# Minibinder design against a DUF3806 domain

A phenylalanine in a surface loop is the landmark of this site, which also includes nonpolar helical residues and several charged side chains. The target is a DUF3806 domain-containing protein from Micromonosporaceae, possibly just one domain of it, and the binder is a 93-residue minibinder. All structures and binding effects here are computed, not measured.

Target sequence: MTTIEQIDGVDRGDPPHDSSTLVRRCTTLRRKSLDRFTPEDLRIMLGQREAVPILLPLAVDMLVDNPLAEGDFYPGDLLMTVLRLPSSTWVTLQDGRRRLTAAVAAVDLDPADLPPEVIDAVATAKQNSV

Starting binder: MLEKDFKELEESLKEALKKVKEYTEDGLPIYDPEQDISVLLVENIDKILERNGLDGDEALRKRAKRLVYESIKSGEYKDPEKFVEKLKEVFNN

Modelled complex:
Amino acid sequence: MTTIEQIDGVDRGDPPHDSSTLVRRCTTLRRKSLDRFTPEDLRIMLGQREAVPILLPLAVDMLVDNPLAEGDFYPGDLLMTVLRLPSSTWVTLQDGRRRLTAAVAAVDLDPADLPPEVIDAVATAKQNSV
Amino acid sequence: MLEKDFKELEESLKEALKKVKEYTEDGLPIYDPEQDISVLLVENIDKILERNGLDGDEALRKRAKRLVYESIKSGEYKDPEKFVEKLKEVFNN
Repeated sequence: MTTIEQIDGVDRGDPPHDSSTLVRRCTTLRRKSLDRFTPEDLRIMLGQREAVPILLPLAVDMLVDNPLAEGDFYPGDLLMTVLRLPSSTWVTLQDGRRRLTAAVAAVDLDPADLPPEVIDAVATAKQNSV
Repeated sequence: MLEKDFKELEESLKEALKKVKEYTEDGLPIYDPEQDISVLLVENIDKILERNGLDGDEALRKRAKRLVYESIKSGEYKDPEKFVEKLKEVFNN
């Protein structure tokens, strides 16, 4: 039952009264048990670059199991968030990056009705997997 | 009660559009400011579903949340009345 606050030792306190919904949500997620994180929780936090060293390995494991894991919006929305992360974030997770690329390359596009950006990401992974 | 819920969402969206923040409390940029609006809309939709006993209707939940995504992509969320009109259509179909 480990949280981001427990791992990094940072207590940001309660958000100010005028905090946006996004700031409030990210603050709450820092206190959530990591084993209960959903694809949407990861999409939100990684989209804001929150706790990336802690959360990216979890997201990679989830996406290797299901590259089309869906947060709130569409199949592959977590994948697209992860793929938009700067290349520098992957320096300590090269094996995870390779595992993710292989899993994405294996996605079957024929029966899928996916957003164009997800189709493009799968096509790119297939071209790069050797 | 449902009409009141839609009105509350419309007002929340209007307020959020006035207060769009580009920075966190620590002064760091928000990497995806549209994500702030999308999280607000999803939270309000989930509240509407729960308050009205509709939170078990997975198809409705998916359609409503897909509307949020489409609205962010098109920019339609910047017109709160139009967004709510479409949301009402989703709940009625």

Each round modifies the working design, the best so far, and is compared with it. Residues belong to the binder unless marked as the target's.

## The flanks of the interface

Round 1 makes E25D/K65R. In helix 1, E25 rests on target P16 and hydrogen-bonds to target S19; in helix 3, K65 forms a salt bridge with target D72. The variant ranks lower and is dropped. R65 keeps the bridge, but D25 has no stable partner, perhaps for lack of reach, and salt bridges to target R25 and E70 disappear.

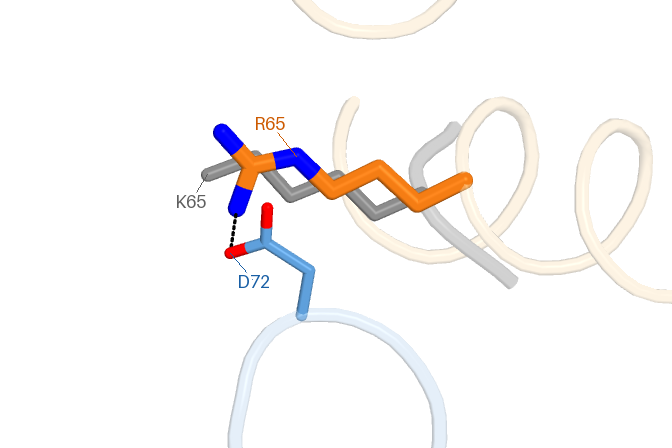
K65R beside target D72, with the old side chain gray, the new one orange and the target's residues blue. Each close-up shows one of several predicted models, with close polar atoms joined by dashes; only those that persist from model to model count as bonds in the text.

Round 2, E25K/Q35E, changes E25 again along with Q35 of helix 2, which touches target L22 and hydrogen-bonds to target Q48. Predicted binding is about the same, so the starting design stays. E35 pairs with target R43 while K25 lacks a lasting contact, so gain and loss may cancel.

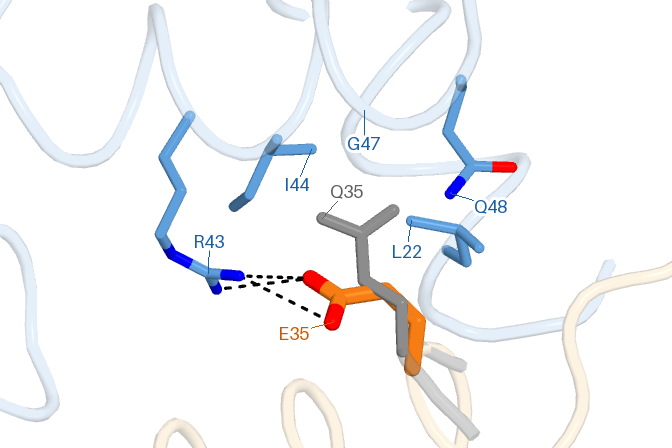
Q35E among target L22, R43, I44 and Q48.

Round 3 tries I30F/D32N/K65Y. In the loop before helix 2, I30 grazes target L22 and Q48 and D32 grazes target Q48, while K65 pairs with target D72. This is a better predicted binder and becomes the working design. F30 lies against target Q48 and R49, displacing Y31, N32 remains peripheral, and Y65 rests on target D72. Added aromatic surface may help, and that salt bridge appears dispensable.

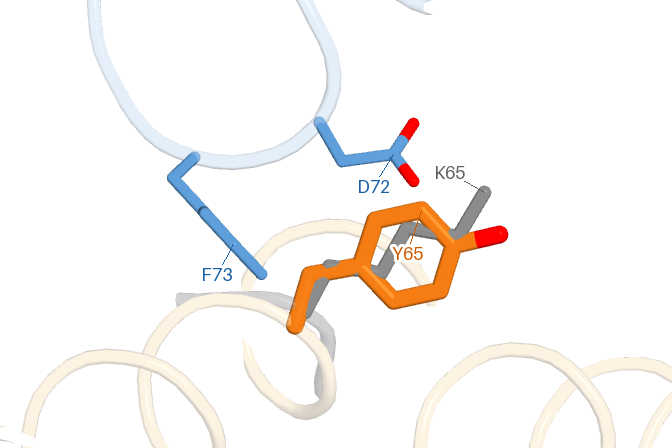
K65Y next to target D72 and F73.

In round 4, K19R/G27P replaces a helix 1 lysine with no stable partner and a loop glycine that brushes target R12. The edits are expected to enhance affinity and are carried forward. R19 hydrogen-bonds to the backbone of target D18, and P27 meets target V23. Either contact could contribute, and proline may also stiffen the loop.

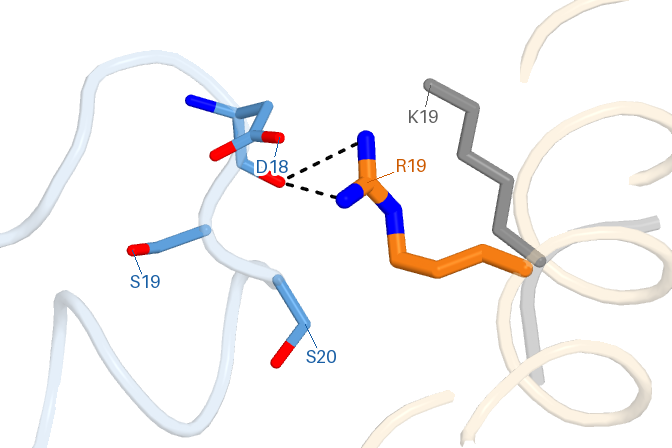
K19R near target D18, S19 and S20.

## Helix 2 and the loop leading into it

Round 5 introduces Q35K/V39M, where Q35 contacts target L22 and Q48 and V39 sits against target T21 and I44. Predicted binding is far weaker, with no reliable placement of the binder, and the edits are discarded. Methionine may be too long for the valine's space, and lysine may be repelled by target R43.

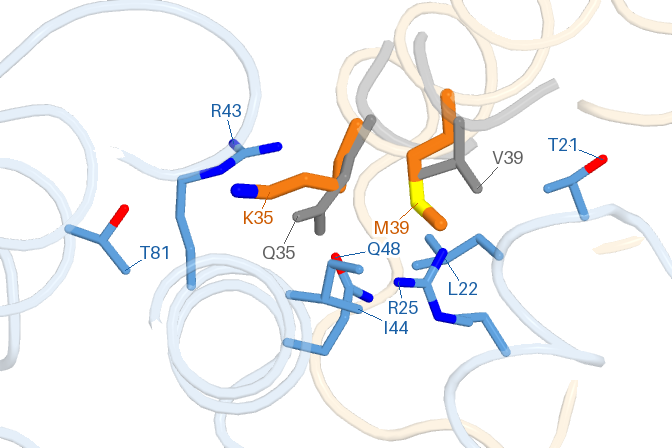
Q35K/V39M with target T21, L22, R43, I44 and Q48.

Round 6 is L28P/D36E. Loop residue L28 covers target L22, V23 and Q48, while D36 in helix 2 hydrogen-bonds to target S20 and the backbone of target L22. The pair ranks far lower and is not kept. P28 loses the leucine's contacts, and E36 retains the bond to target S20 but not the backbone bond. Its extra methylene plausibly pushes the carboxylate out of position.

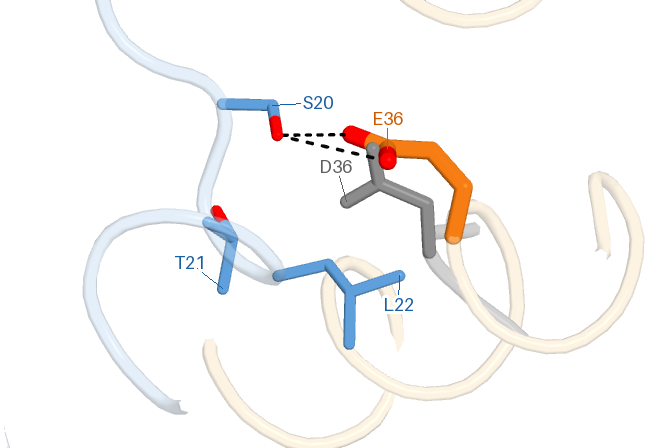
D36E beside target S20, T21 and L22.

Round 7 applies F30K/Y31F to the loop, where F30 leans on target Q48 and R49 and Y31 on target L22. The result is a much poorer predicted binder and is set aside. K30 offers only a backbone hydrogen bond to target Q48, F31 hardly reaches the target, and L28 disengages. Lost packing is a likely cause, possibly compounded by positive charge near target R49.

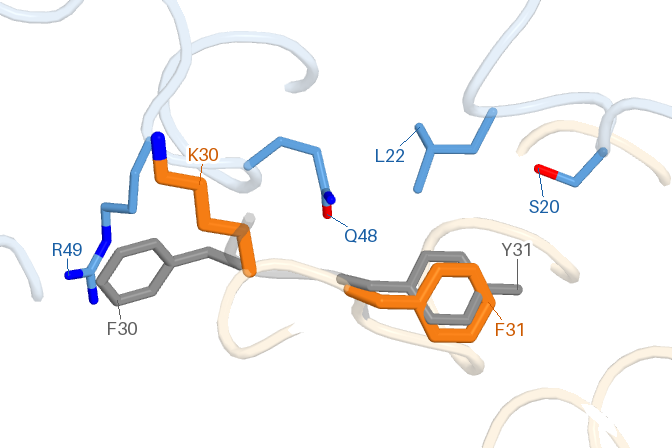
F30K/Y31F with target S20, L22, Q48 and R49.

Round 8 combines L28F/F30M/E43R. L28 and F30 together span target L22, V23, Q48 and R49, and E43 in helix 2 touches target T21. The variant is predicted to bind far worse and is rejected. No dependable bound arrangement emerges, so contacts cannot explain the result, though arginine may be unwelcome near target R24 and R25.

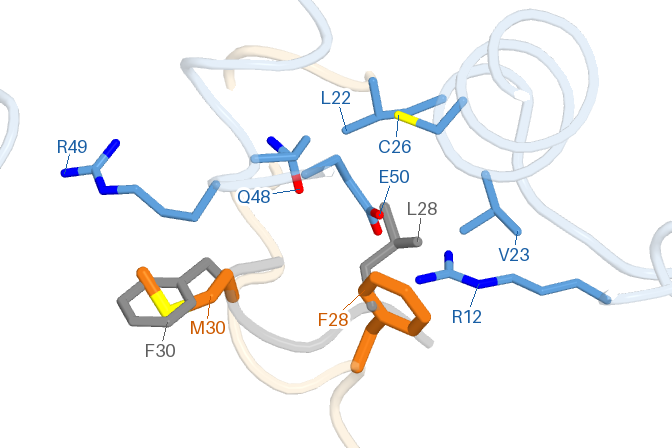
L28F/F30M amid target L22, V23, Q48 and R49.

With Y31K/D36E, round 9 alters two residues that lie on target L22, with D36 also bonding to its backbone. The change is expected to reduce affinity sharply, leaving the working design unchanged. K31 turns to target Q48 and R49, F30 shifts onto target L22 and V23, and L28 lets go. E36 again misses the backbone bond, which casts suspicion on glutamate, although it is never tested alone.

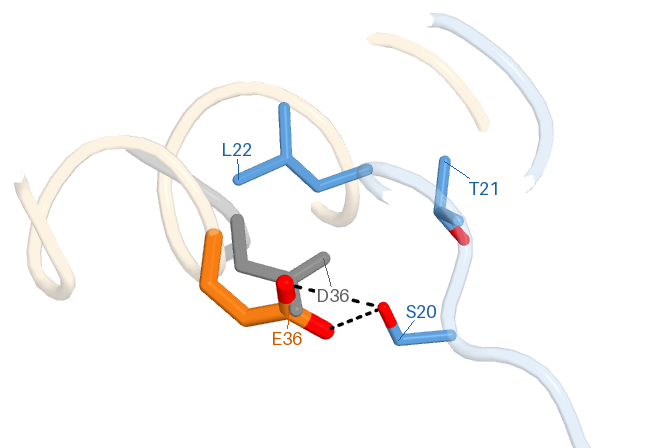
D36E and target residues S20, T21 and L22.

Round 10 makes R19N/D36V/L40I. Beforehand, R19 bonds to the backbone of target D18, D36 bonds to target S20 and L22, and L40 touches target T21. Predicted binding is much weaker, and none of the edits is retained. N19 has no consistent contact, I40 only skims target T21, and V36 touches target L22 without hydrogen bonds. Losing these polar anchors probably matters, but their shares cannot be separated.

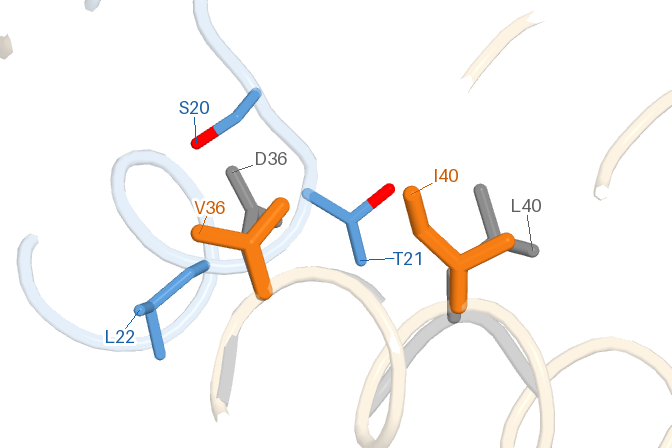
D36V/L40I against target S20, T21 and L22.

Round 11 tests P27K/Q35K, replacing the proline on target V23 and the glutamine on target L22 and Q48. It ranks lower and is dropped. K27 keeps contact with target V23, reaches target P16 and bonds through its backbone to target R12, but K35 lands near the positive charge of target R43. That repulsion may outweigh the loop's new contacts.

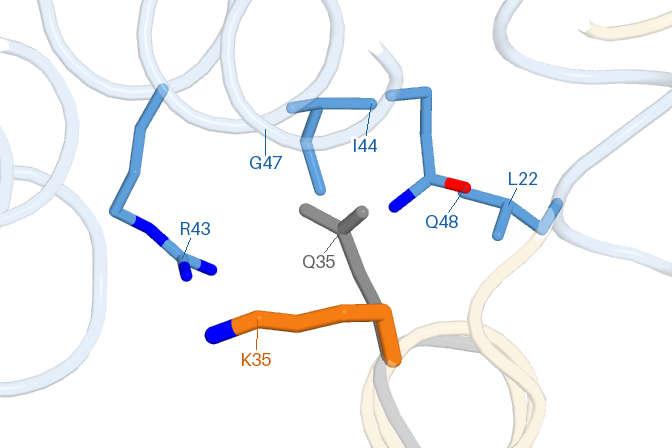
Q35K with target L22, R43, I44 and Q48.

## Helices 2 and 3 around target F73 and I44

Round 12 brings E43S/V68W, where E43 touches target T21 and V68 in helix 3 abuts target F73. This is a far poorer predicted binder, with no trustworthy docked structure, and it is discarded. Tryptophan may crowd the target's ring, although shortening residue 43 could also contribute.

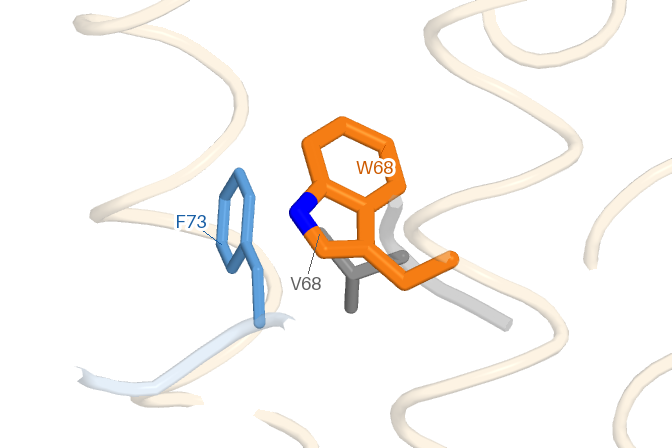
V68W beside target F73.

In round 13, Y65N/Y69W changes the tyrosine on target D72 and another that touches target F73 and Y74 and hydrogen-bonds to target E117. The ranking is essentially unchanged, and the working design stands. N65 bonds to the backbone of target D72, while W69 keeps both aromatic contacts without the bond to target E117. These positions seem fairly tolerant.

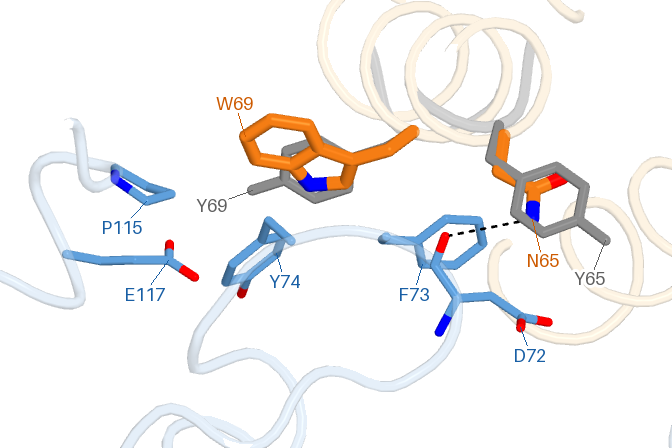
Y65N/Y69W with target D72, F73, Y74 and E117.

Round 14 is R19K/L28Q/V42M. R19 bonds to the backbone of target D18, L28 covers target L22, V23 and Q48, and V42 in helix 2 meets target F73. The variant is predicted to bind worse and is not adopted. K19 preserves its bond and M42 additionally reaches target D72, but Q28 disengages. D36 also loses its backbone bond and V39 leaves target I44, suggesting that helix 2 is less well seated.

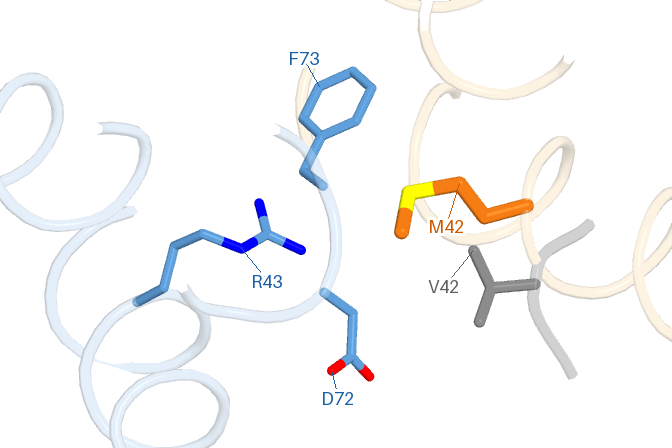
V42M near target R43, D72 and F73.

Round 15 tries Q35M/V39F, replacing the glutamine on target L22 and Q48 and the valine on target T21 and I44. It ranks far lower and is rejected. As in round 5, the binder cannot be placed with confidence. Both rounds enlarge residue 39, so crowding is a reasonable inference, though both also change residue 35.

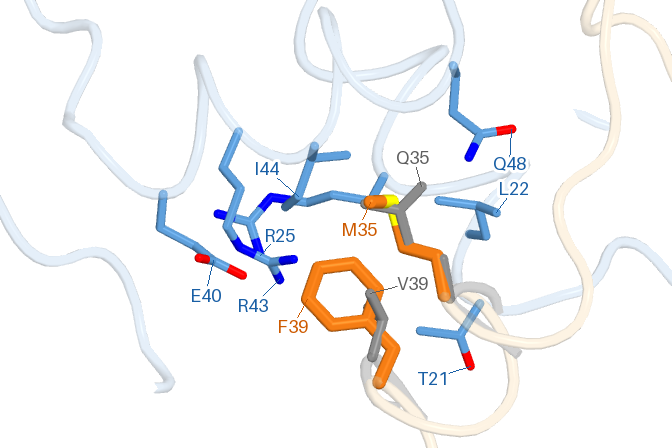
Q35M/V39F among target T21, L22, I44 and Q48.

Round 16 makes Q35V/Y69W, replacing side chains that hydrogen-bond to target Q48 and E117, respectively. Predicted binding is stronger, and this becomes the working design. V35 nestles against target I44, G47 and Q48, and W69 stays on target F73 and Y74. N32 gains a hydrogen bond to the backbone of target G47, S38 gains one to target R43, and V39 reaches target L22, while L28 loses its contacts. Compact valine may let helix 2 settle closer. Round 13 hints that tryptophan adds little, but neither edit is isolated.

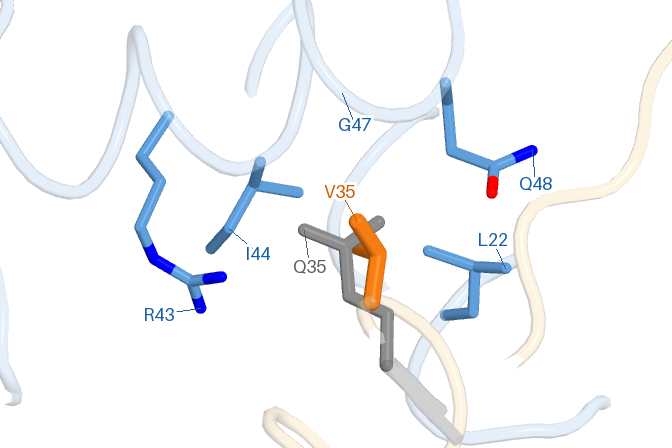
Q35V beside target I44, G47 and Q48.

## The complete interface

The round 16 design is the best overall and ranks far higher than the start. It carries K19R/G27P/I30F/D32N/Q35V/K65Y/Y69W.

Final binder: MLEKDFKELEESLKEALKRVKEYTEDPLPFYNPEVDISVLLVENIDKILERNGLDGDEALRKRAYRLVWESIKSGEYKDPEKFVEKLKEVFNN

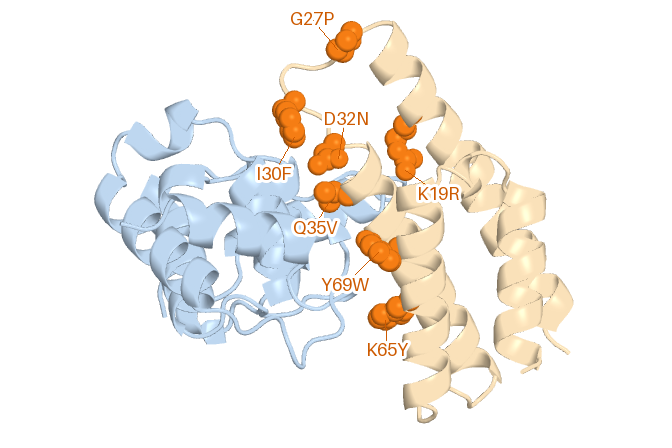
The final complex, with the target pale blue, the binder pale orange and side chains that differ from the start as orange spheres.

The predictions favor compact nonpolar side chains at the center: V35 and V39 against the target's T21, L22, I44 and G47 patch, and V42 and V68 against target F73. Aromatic Y65 and W69 also flank that ring, though alternatives are tolerated there. Polar contacts surround this core: N32 and S38 supply hydrogen bonds, and E34, E43 and K62 pair with target R84, R24 and E70, respectively.

Aspartate is the preferred residue at position 36, beside target L22, although its earlier hydrogen bonds are absent from the final model. Likewise, every variant replacing L28 or F30 ranks lower, yet neither residue is a steady contact in that model.

The predictions argue against bulk at positions 39 and 68, lysine at position 35 near target R43, and glutamate or valine at position 36. Each of these cautions is inferred from edits made in combination.